# A minibinder against peptide deformylase

The target is bacterial peptide deformylase: MAIYQIVKIGDPILRDKAKPVTKFNTSLEKLLVNMADTMYDAEGVGLAAPQIGVSKRVVVIDVGEGLLELVNPQLIEVEGEETAPEGCLSIPGRQGNVKRASRVKVRYQDRTGREMTIEGEGLLARALQHEIDHLDGILFVDKLVKE

The starting minibinder is: MEERIRRAEDLFDQGRYDETIEILSEVHARIHSSISEYDEMMRFAVFSQKLRRAIKGRDREGFAILVEELRKIAQ

Modelled complex:
Amino acid sequence: MAIYQIVKIGDPILRDKAKPVTKFNTSLEKLLVNMADTMYDAEGVGLAAPQIGVSKRVVVIDVGEGLLELVNPQLIEVEGEETAPEGCLSIPGRQGNVKRASRVKVRYQDRTGREMTIEGEGLLARALQHEIDHLDGILFVDKLVKE
Amino acid sequence: MEERIRRAEDLFDQGRYDETIEILSEVHARIHSSISEYDEMMRFAVFSQKLRRAIKGRDREGFAILVEELRKIAQ
């Protein structure tokens, strides 16, 4: 159990494409626990592994509905659109409006490698899209609407 | 508003956690309705995280801290 320093914009790891997890072991379990602890300590609603210096496709999210641990997540359906402000723990002090799908379906694996699916709306849908973007080196500031 | 908060405290002590969450969520939403949409959304998400974690851990002290913070704002 550890609180990690959150990597800030400018560090090249935030622009790398993270690698899939192929081993579902105690190292992954420790990573998930450390990511969740780091997210909660920073009062965030989501965190991707690159944000703590680990280039793996692992995300944790809690928008107030309980902790979600998503390994190798993929957006498989998107619907609608909604523009709302976003911020990022890796870009402190910055907010801006970003257009996202208003509803998404994500396929992922849990910490044991079991296939899972979740549908999200509202803040959850936004957080899912935001965190999955991190795994591909995409930051919300790349998607700011012009206003 | 105080009456709802006291009811939530009683429900927590009785282990009726879903009802506790419902009442405090309503109180939180009411007292933060005047701030920006982003700030309201984030504050609610973080409050909900802390409340659910206190319940899961049976953390009466953590719950009491959350209630006191909410009570101060409601004044």

All structures and outcomes here are computed predictions, with no binding measured.

## K50E + R52M + R53F

The starting binder serves as the template, the best design so far. Its K50 forms a salt bridge with target E43, its R52 meets the target's G64 backbone and E65, and its R53 rests on target Y40. With K50E + R52M + R53F installed, the binder is predicted to be far inferior. No reliable pose emerges. Losing three positive charges and placing a carboxylate near target E43 probably suits this acidic surface poorly.

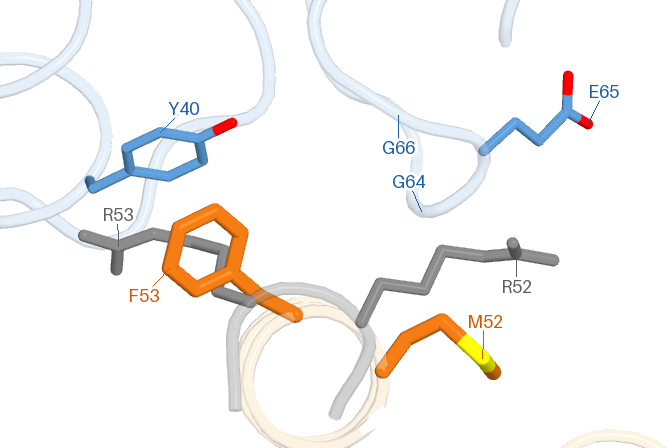
R52M and R53F are overlaid on the template's pose near target Y40, G64 and E65, with old side chains gray, new ones orange and target residues blue. The close-ups each come from a single predicted structure, whose polar contacts are dashed; a bond that most other predictions lack is treated as absent in the text.

## Y38N + A45L + Q49V

Binder Y38 touches target P85, E86 and Q95 and hydrogen-bonds to the G87 backbone. Binder A45 meets target V63, while binder Q49 hydrogen-bonds to the target backbone at G44 and D62. After these swaps, the modelled hold is about the same, and the template stays.

The binder shifts: its N38 keeps only target P85, its L45 has no steady partner, and its V49 lies against target V45 and V63. New contacts from binder M41 and M42 to target P85 may offset the lost hydrogen bonds.

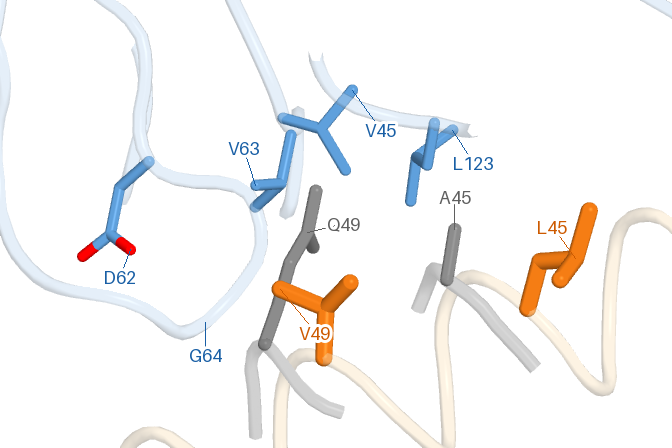
Q49V and A45L appear near target V45, D62 and V63, with the old binder overlaid on the new pose.

## Q49K + R52K + R53L

Binder Q49 and R52 hydrogen-bond to target loops, and binder R53 leans on target Y40. As a result of these swaps, much predicted affinity is lost. The binder cannot be placed with confidence. Its net charge is unchanged, suggesting that side-chain shape and hydrogen-bond geometry also matter.

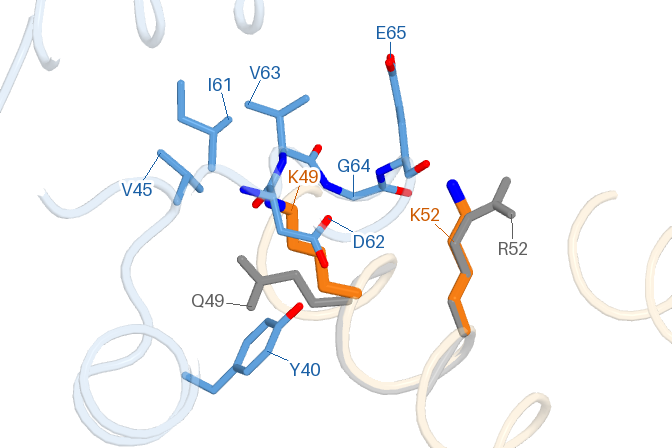
Q49K and R52K are overlaid on the template's pose beside target Y40, D62 and G64.

## Y38E + Q49Y

Binder Y38 lies against target P85 and E86, and binder Q49 against target Y40 and D62. Relative to the template, Y38E + Q49Y is expected to reduce binding. The new contacts are uncertain. Glutamate may be repelled by target E86, and tyrosine may be too bulky for the glutamine's site.

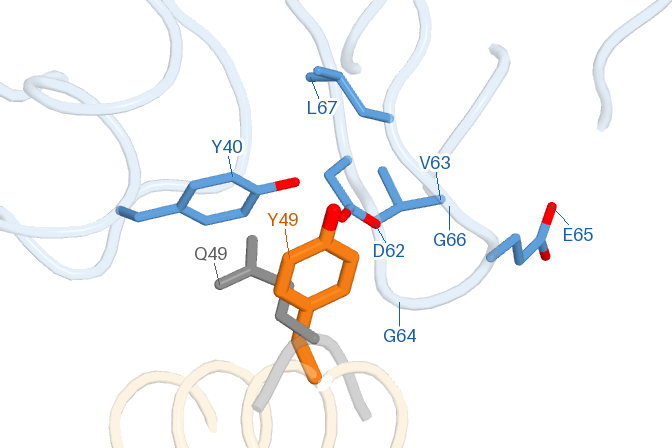
Q49Y is overlaid on the template's pose near target Y40, D62 and G64.

## A45I + V46P + R52D

Along the binder's third helix, A45, V46 and R52 touch target V63, E43 and E65, respectively. The prediction classes this design as strongly affinity-reducing. It yields no dependable complex. Proline probably distorts the helix, while aspartate would bring negative charge to an acidic loop.

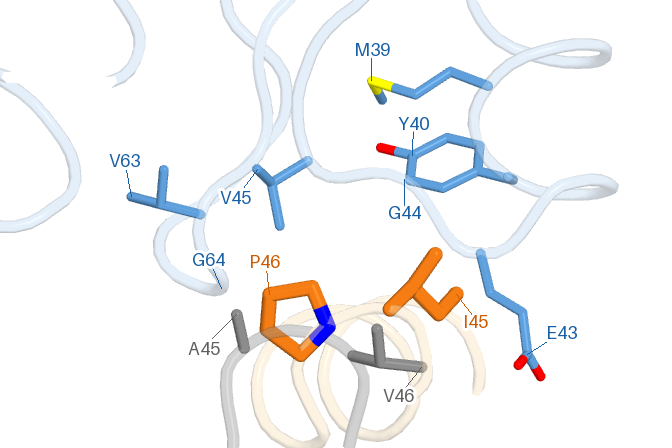
A45I and V46P are overlaid on the template's pose by target E43, V45 and V63.

## K50R + R52Y

Binder K50 pairs with target E43, and binder R52 hydrogen-bonds to the target's G64 backbone. With K50R + R52Y installed, the model gives an inferior binder. Its placement is unresolved. Arginine preserves the charge at position 50, making the tyrosine the likelier cause, although neither swap is tested alone.

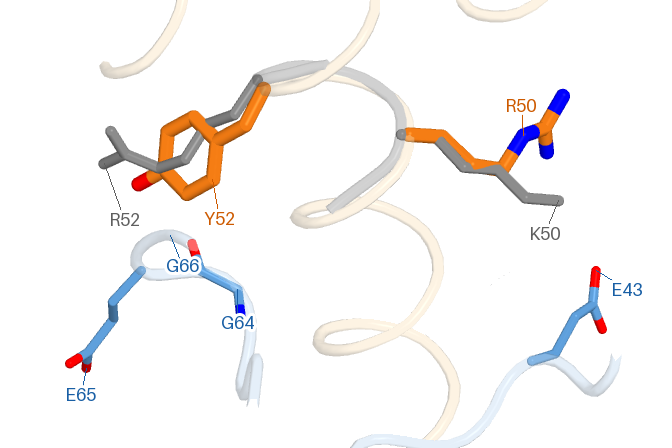
R52Y and K50R are overlaid on the template's pose near target E43, G64 and E65.

## Q49K + R52E + R53V

Binder Q49 and R53 both touch target Y40, while binder R52 lies along target E65. These swaps leave the predicted hold much looser. No convincing pose is found. Charge reversal beside target E65 is a plausible penalty, added to the loss of the glutamine's hydrogen-bonding amide.

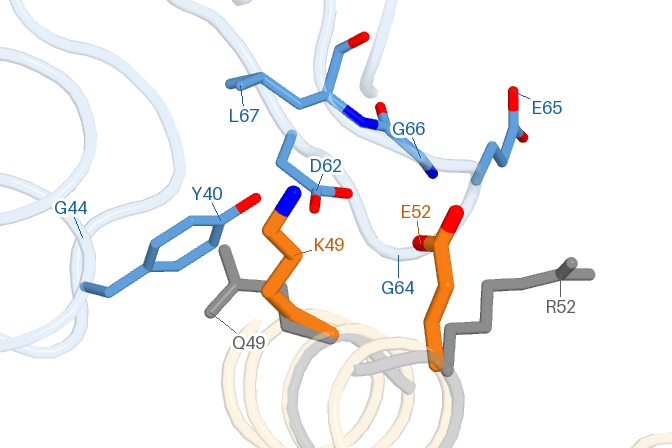
Q49K and R52E are overlaid on the template's pose beside target Y40, D62 and E65.

## M41F + Q49S + R53H

Binder M41 contacts target L123, binder Q49 bridges the target backbone at G44 and D62, and binder R53 meets target Y40. As a result of the three swaps, computed affinity falls sharply. The bound geometry is uncertain. Serine may be too short to bridge the loops, and rigid rings may fit less readily than the flexible chains they replace.

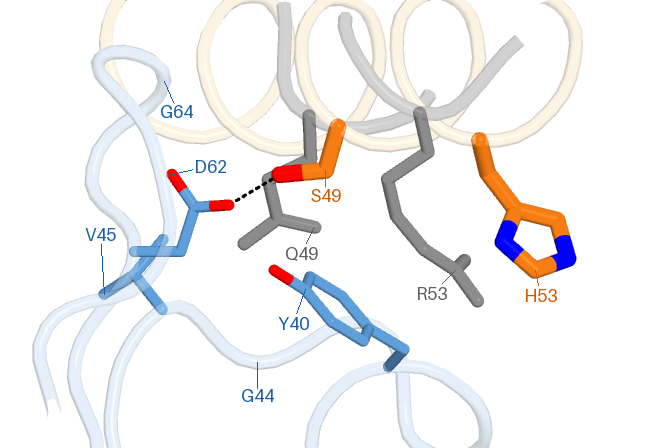
Q49S and R53H are shown with target Y40, G44 and D62.

## D39N + G57A

In the binder's third helix, D39 only grazes target Q95, and G57 makes no lasting target contact. What this pair does to predicted binding is improve it greatly, and the design becomes the template.

Binder N39 now hydrogen-bonds to target Q95. Binder H28, M42 and R52 gain contacts with target G64, L123 and G66, respectively, although binder Y38 leaves target Q95 and binder R52 loses its backbone hydrogen bond. Removing a negative charge may ease the approach to an acidic surface, and alanine may steady the helix. Their contributions cannot be separated.

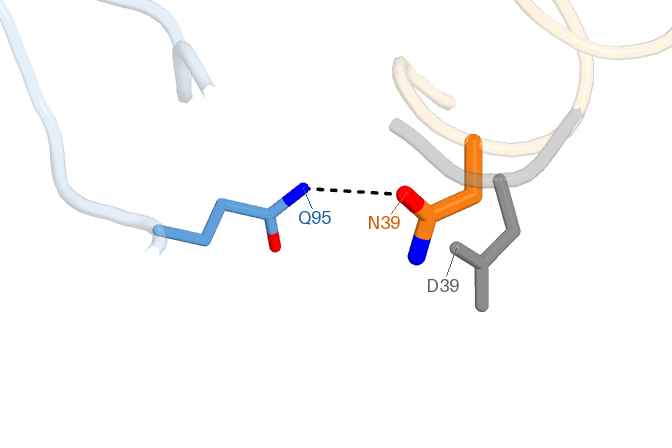
D39N is shown with target Q95.

## A45S + R52K + R53I

The template's A45 touches target V63, its R52 target E65 and G66, and its R53 target Y40. This design is classed by the prediction as strongly affinity-reducing. No trustworthy pose results. Serine may suit the nonpolar contact poorly, and neither lysine nor isoleucine reproduces arginine's flat guanidinium group.

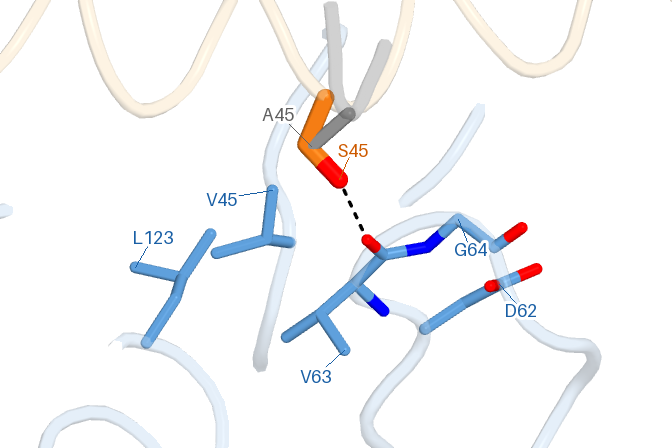
A45S is shown among target V45, V63 and L123.

## Y38H + M41I + R53F

Binder Y38 rests on target P85 and E86, binder M41 on target L123, and binder R53 on target Y40. With these swaps installed, the binder is expected to be markedly inferior. Its H38 retains only target P85, while its I41 and F53 keep the old partners. So small a change in contacts does not readily explain the loss.

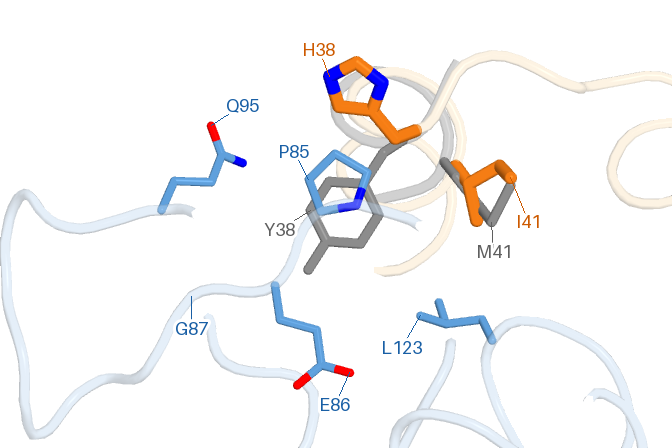
Y38H and M41I are shown with target P85, E86 and L123.

## Y38M + M42F + Q49N

Binder Y38 sits on target P85 and E86, binder M42 touches target V45 and L123, and binder Q49 bonds to the target backbone at G44 and D62. The swaps make the modelled hold tighter, and this design becomes the template.

Binder M38 occupies a different patch, formed by target A84, G122, L123 and R126, and binder F42 lies on target V45. Binder N49 hydrogen-bonds to the target backbone at D62 and G64. Nearby, binder R52 gains a salt bridge to target D62 and recovers its bond to G64. Flexible methionine may fit the new patch well, while the shorter amide may favor closer engagement of the loop. No single swap can take the credit.

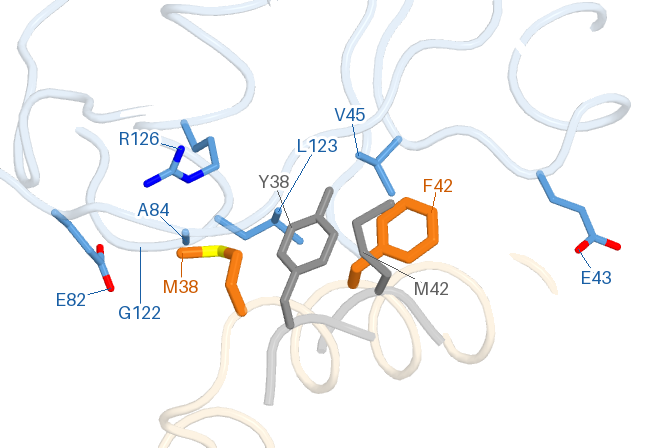
Y38M and M42F are shown with target V45, A84, G122, L123 and R126.

## I23T + M41K + R58E

Binder M41 touches target L123. Binder I23, in the second helix, and R58, in a loop, have no steady target partners. As a result of these swaps, predicted affinity drops steeply.

Binder K41 still reaches target L123, and binder S48 gains a hydrogen bond to the target's G64 backbone. However, binder H28 leaves target G64 and E65, and binder R52 loses its salt bridge. A charge beside leucine is probably costly, and the other swaps may disturb the binder's fold.

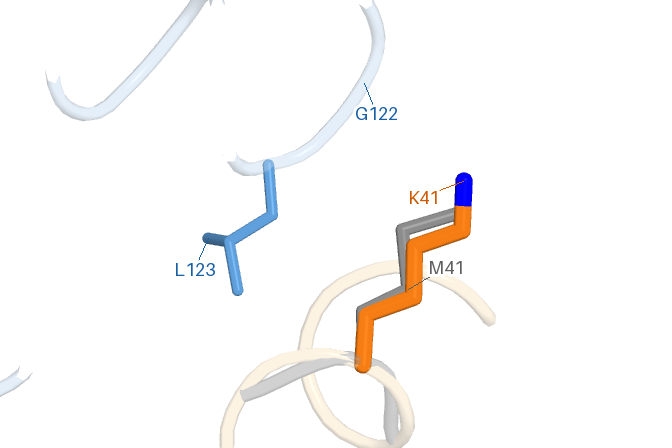
M41K is shown beside target G122 and L123.

## H32Y + S48T + R52Y

Binder H32, in the second helix, brushes target E65. Binder S48 touches target G64, and binder R52 bonds to target D62 and G64. Relative to the template, this design greatly reduces computed binding.

Binder T48 keeps its contact, but binder Y32 only skims target E65 and L123, and binder Y52 scarcely reaches target G64. Losing the arginine's salt bridge and hydrogen bond is the likeliest cause.

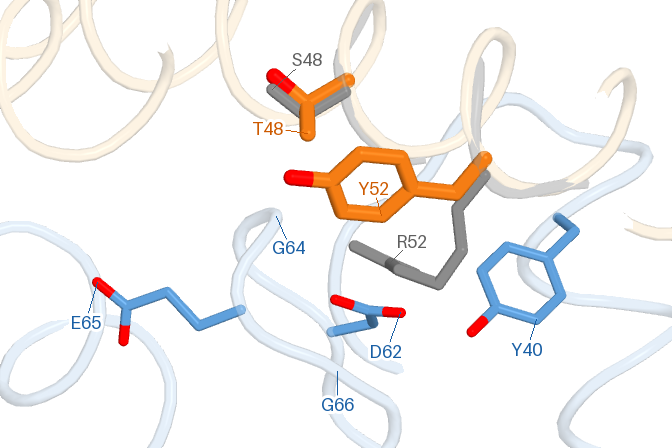
R52Y and S48T are shown with target D62, G64 and E65.

## N39V + A45I + R52K

In this template, binder N39 lies against target P85, binder A45 against target V63, and binder R52 pairs with target D62. The predicted classification is strongly affinity-reducing. No clear binding mode emerges. Branched isoleucine may crowd the alanine's site, and lysine may be unable to bridge the loop as arginine does.

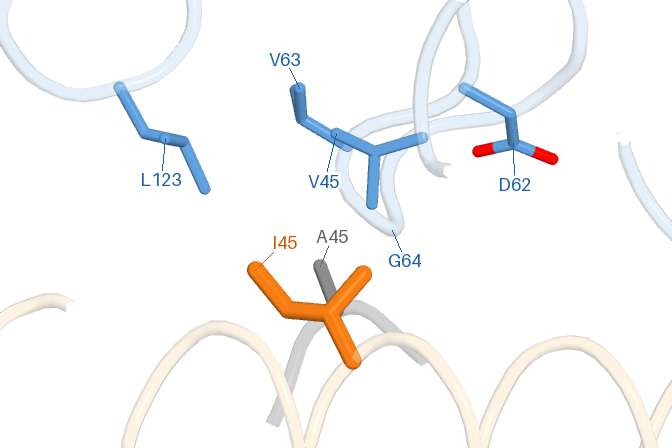
A45I is shown among target V45, V63 and L123.

## N39D + N49Q

These swaps restore two starting residues. Binder N39 touches target P85, and binder N49 bonds to the target backbone at D62 and G64. With N39D + N49Q installed, the predicted binder is far inferior.

Binder D39 makes only glancing contact with target P85 and Q95, binder Q49 bonds again to target G44 and D62, and binder H28 loses the target loop. The result suggests that at least one asparagine matters, perhaps through neutrality at 39 or shorter reach at 49.

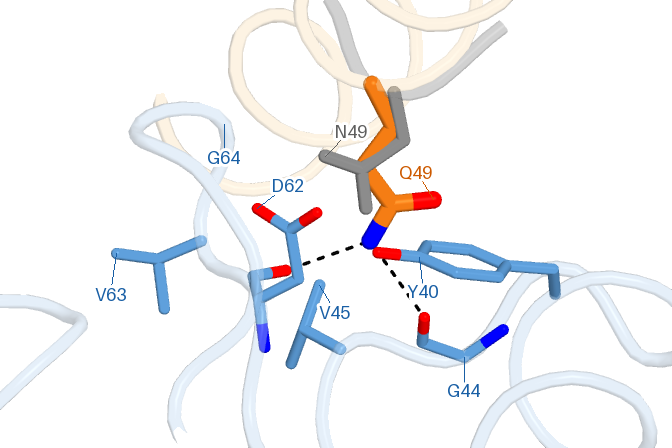
N49Q is shown with target Y40, G44, D62 and G64.

## M38H + A45Q + R53M

Binder M38 nestles among target A84, G122, L123 and R126, while binder A45 and R53 touch target V63 and Y40, respectively. After these swaps, the expected hold is much looser. New contacts cannot be assigned reliably. Polar groups may fit the first two sites poorly, and methionine at 53 removes a potentially useful charge.

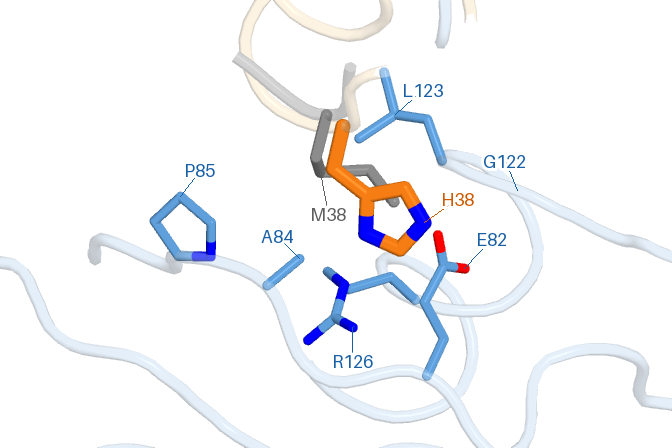
M38H is overlaid on the template's pose near target A84, G122, L123 and R126.

## H28L + M41V + N49Y

Binder H28 touches target G64 and E65, binder M41 meets target L123, and binder N49 bonds to the target backbone at D62 and G64. As a result of these swaps, much of the modelled affinity is lost. The complex is poorly defined. Tyrosine probably cannot reproduce the amide's hydrogen bonds, and valine may fall short of target L123.

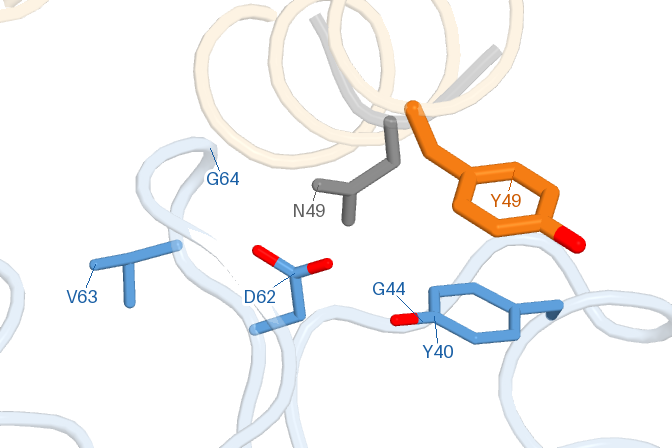
N49Y is shown with target Y40, D62 and G64.

## D39N + G57A + Y38M + M42F + Q49N

The best design carries these five swaps and is predicted to bind far better than the starting binder, with a confidently modelled interface.

Its sequence is: MEERIRRAEDLFDQGRYDETIEILSEVHARIHSSISEMNEMFRFAVFSNKLRRAIKARDREGFAILVEELRKIAQ

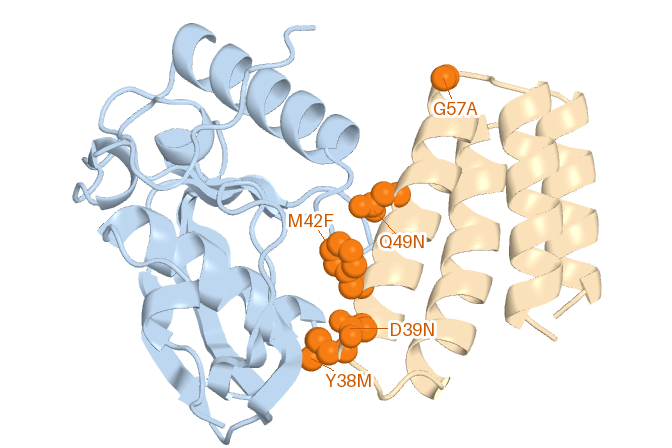
The whole final complex shows the target in pale blue and the binder in pale orange, with side chains that differ from the start as orange spheres.

## What the target wants from a binder

The predictions favor a helix with a nonpolar stretch followed by a polar, positively charged one. In the first, binder M38 fits the patch around target A84 and L123, binder M41 meets target L123, and binder F42 covers target V45. A small alanine at binder 45 suits target V63, though leucine is tolerated in a design with a shifted pose. Neutral asparagine is favored over aspartate at binder 39, alongside helix-forming alanine at 57.

In the second stretch, the predictions favor a short amide at binder 49 for the target backbone at D62 and G64, lysine at 50 for target E43, arginine at 52 for target D62 and G64, and arginine at 53 against target Y40. Binder H28 and S48 add contacts around target G64.

Every design that replaces binder M41, R52 or R53 is predicted to bind worse, even with lysine at 52, although the swaps always come in groups and each preference remains an inference. The predictions also discourage acidic side chains facing the target's acidic loops, lysine or tyrosine at binder 49, and proline within the contact helix.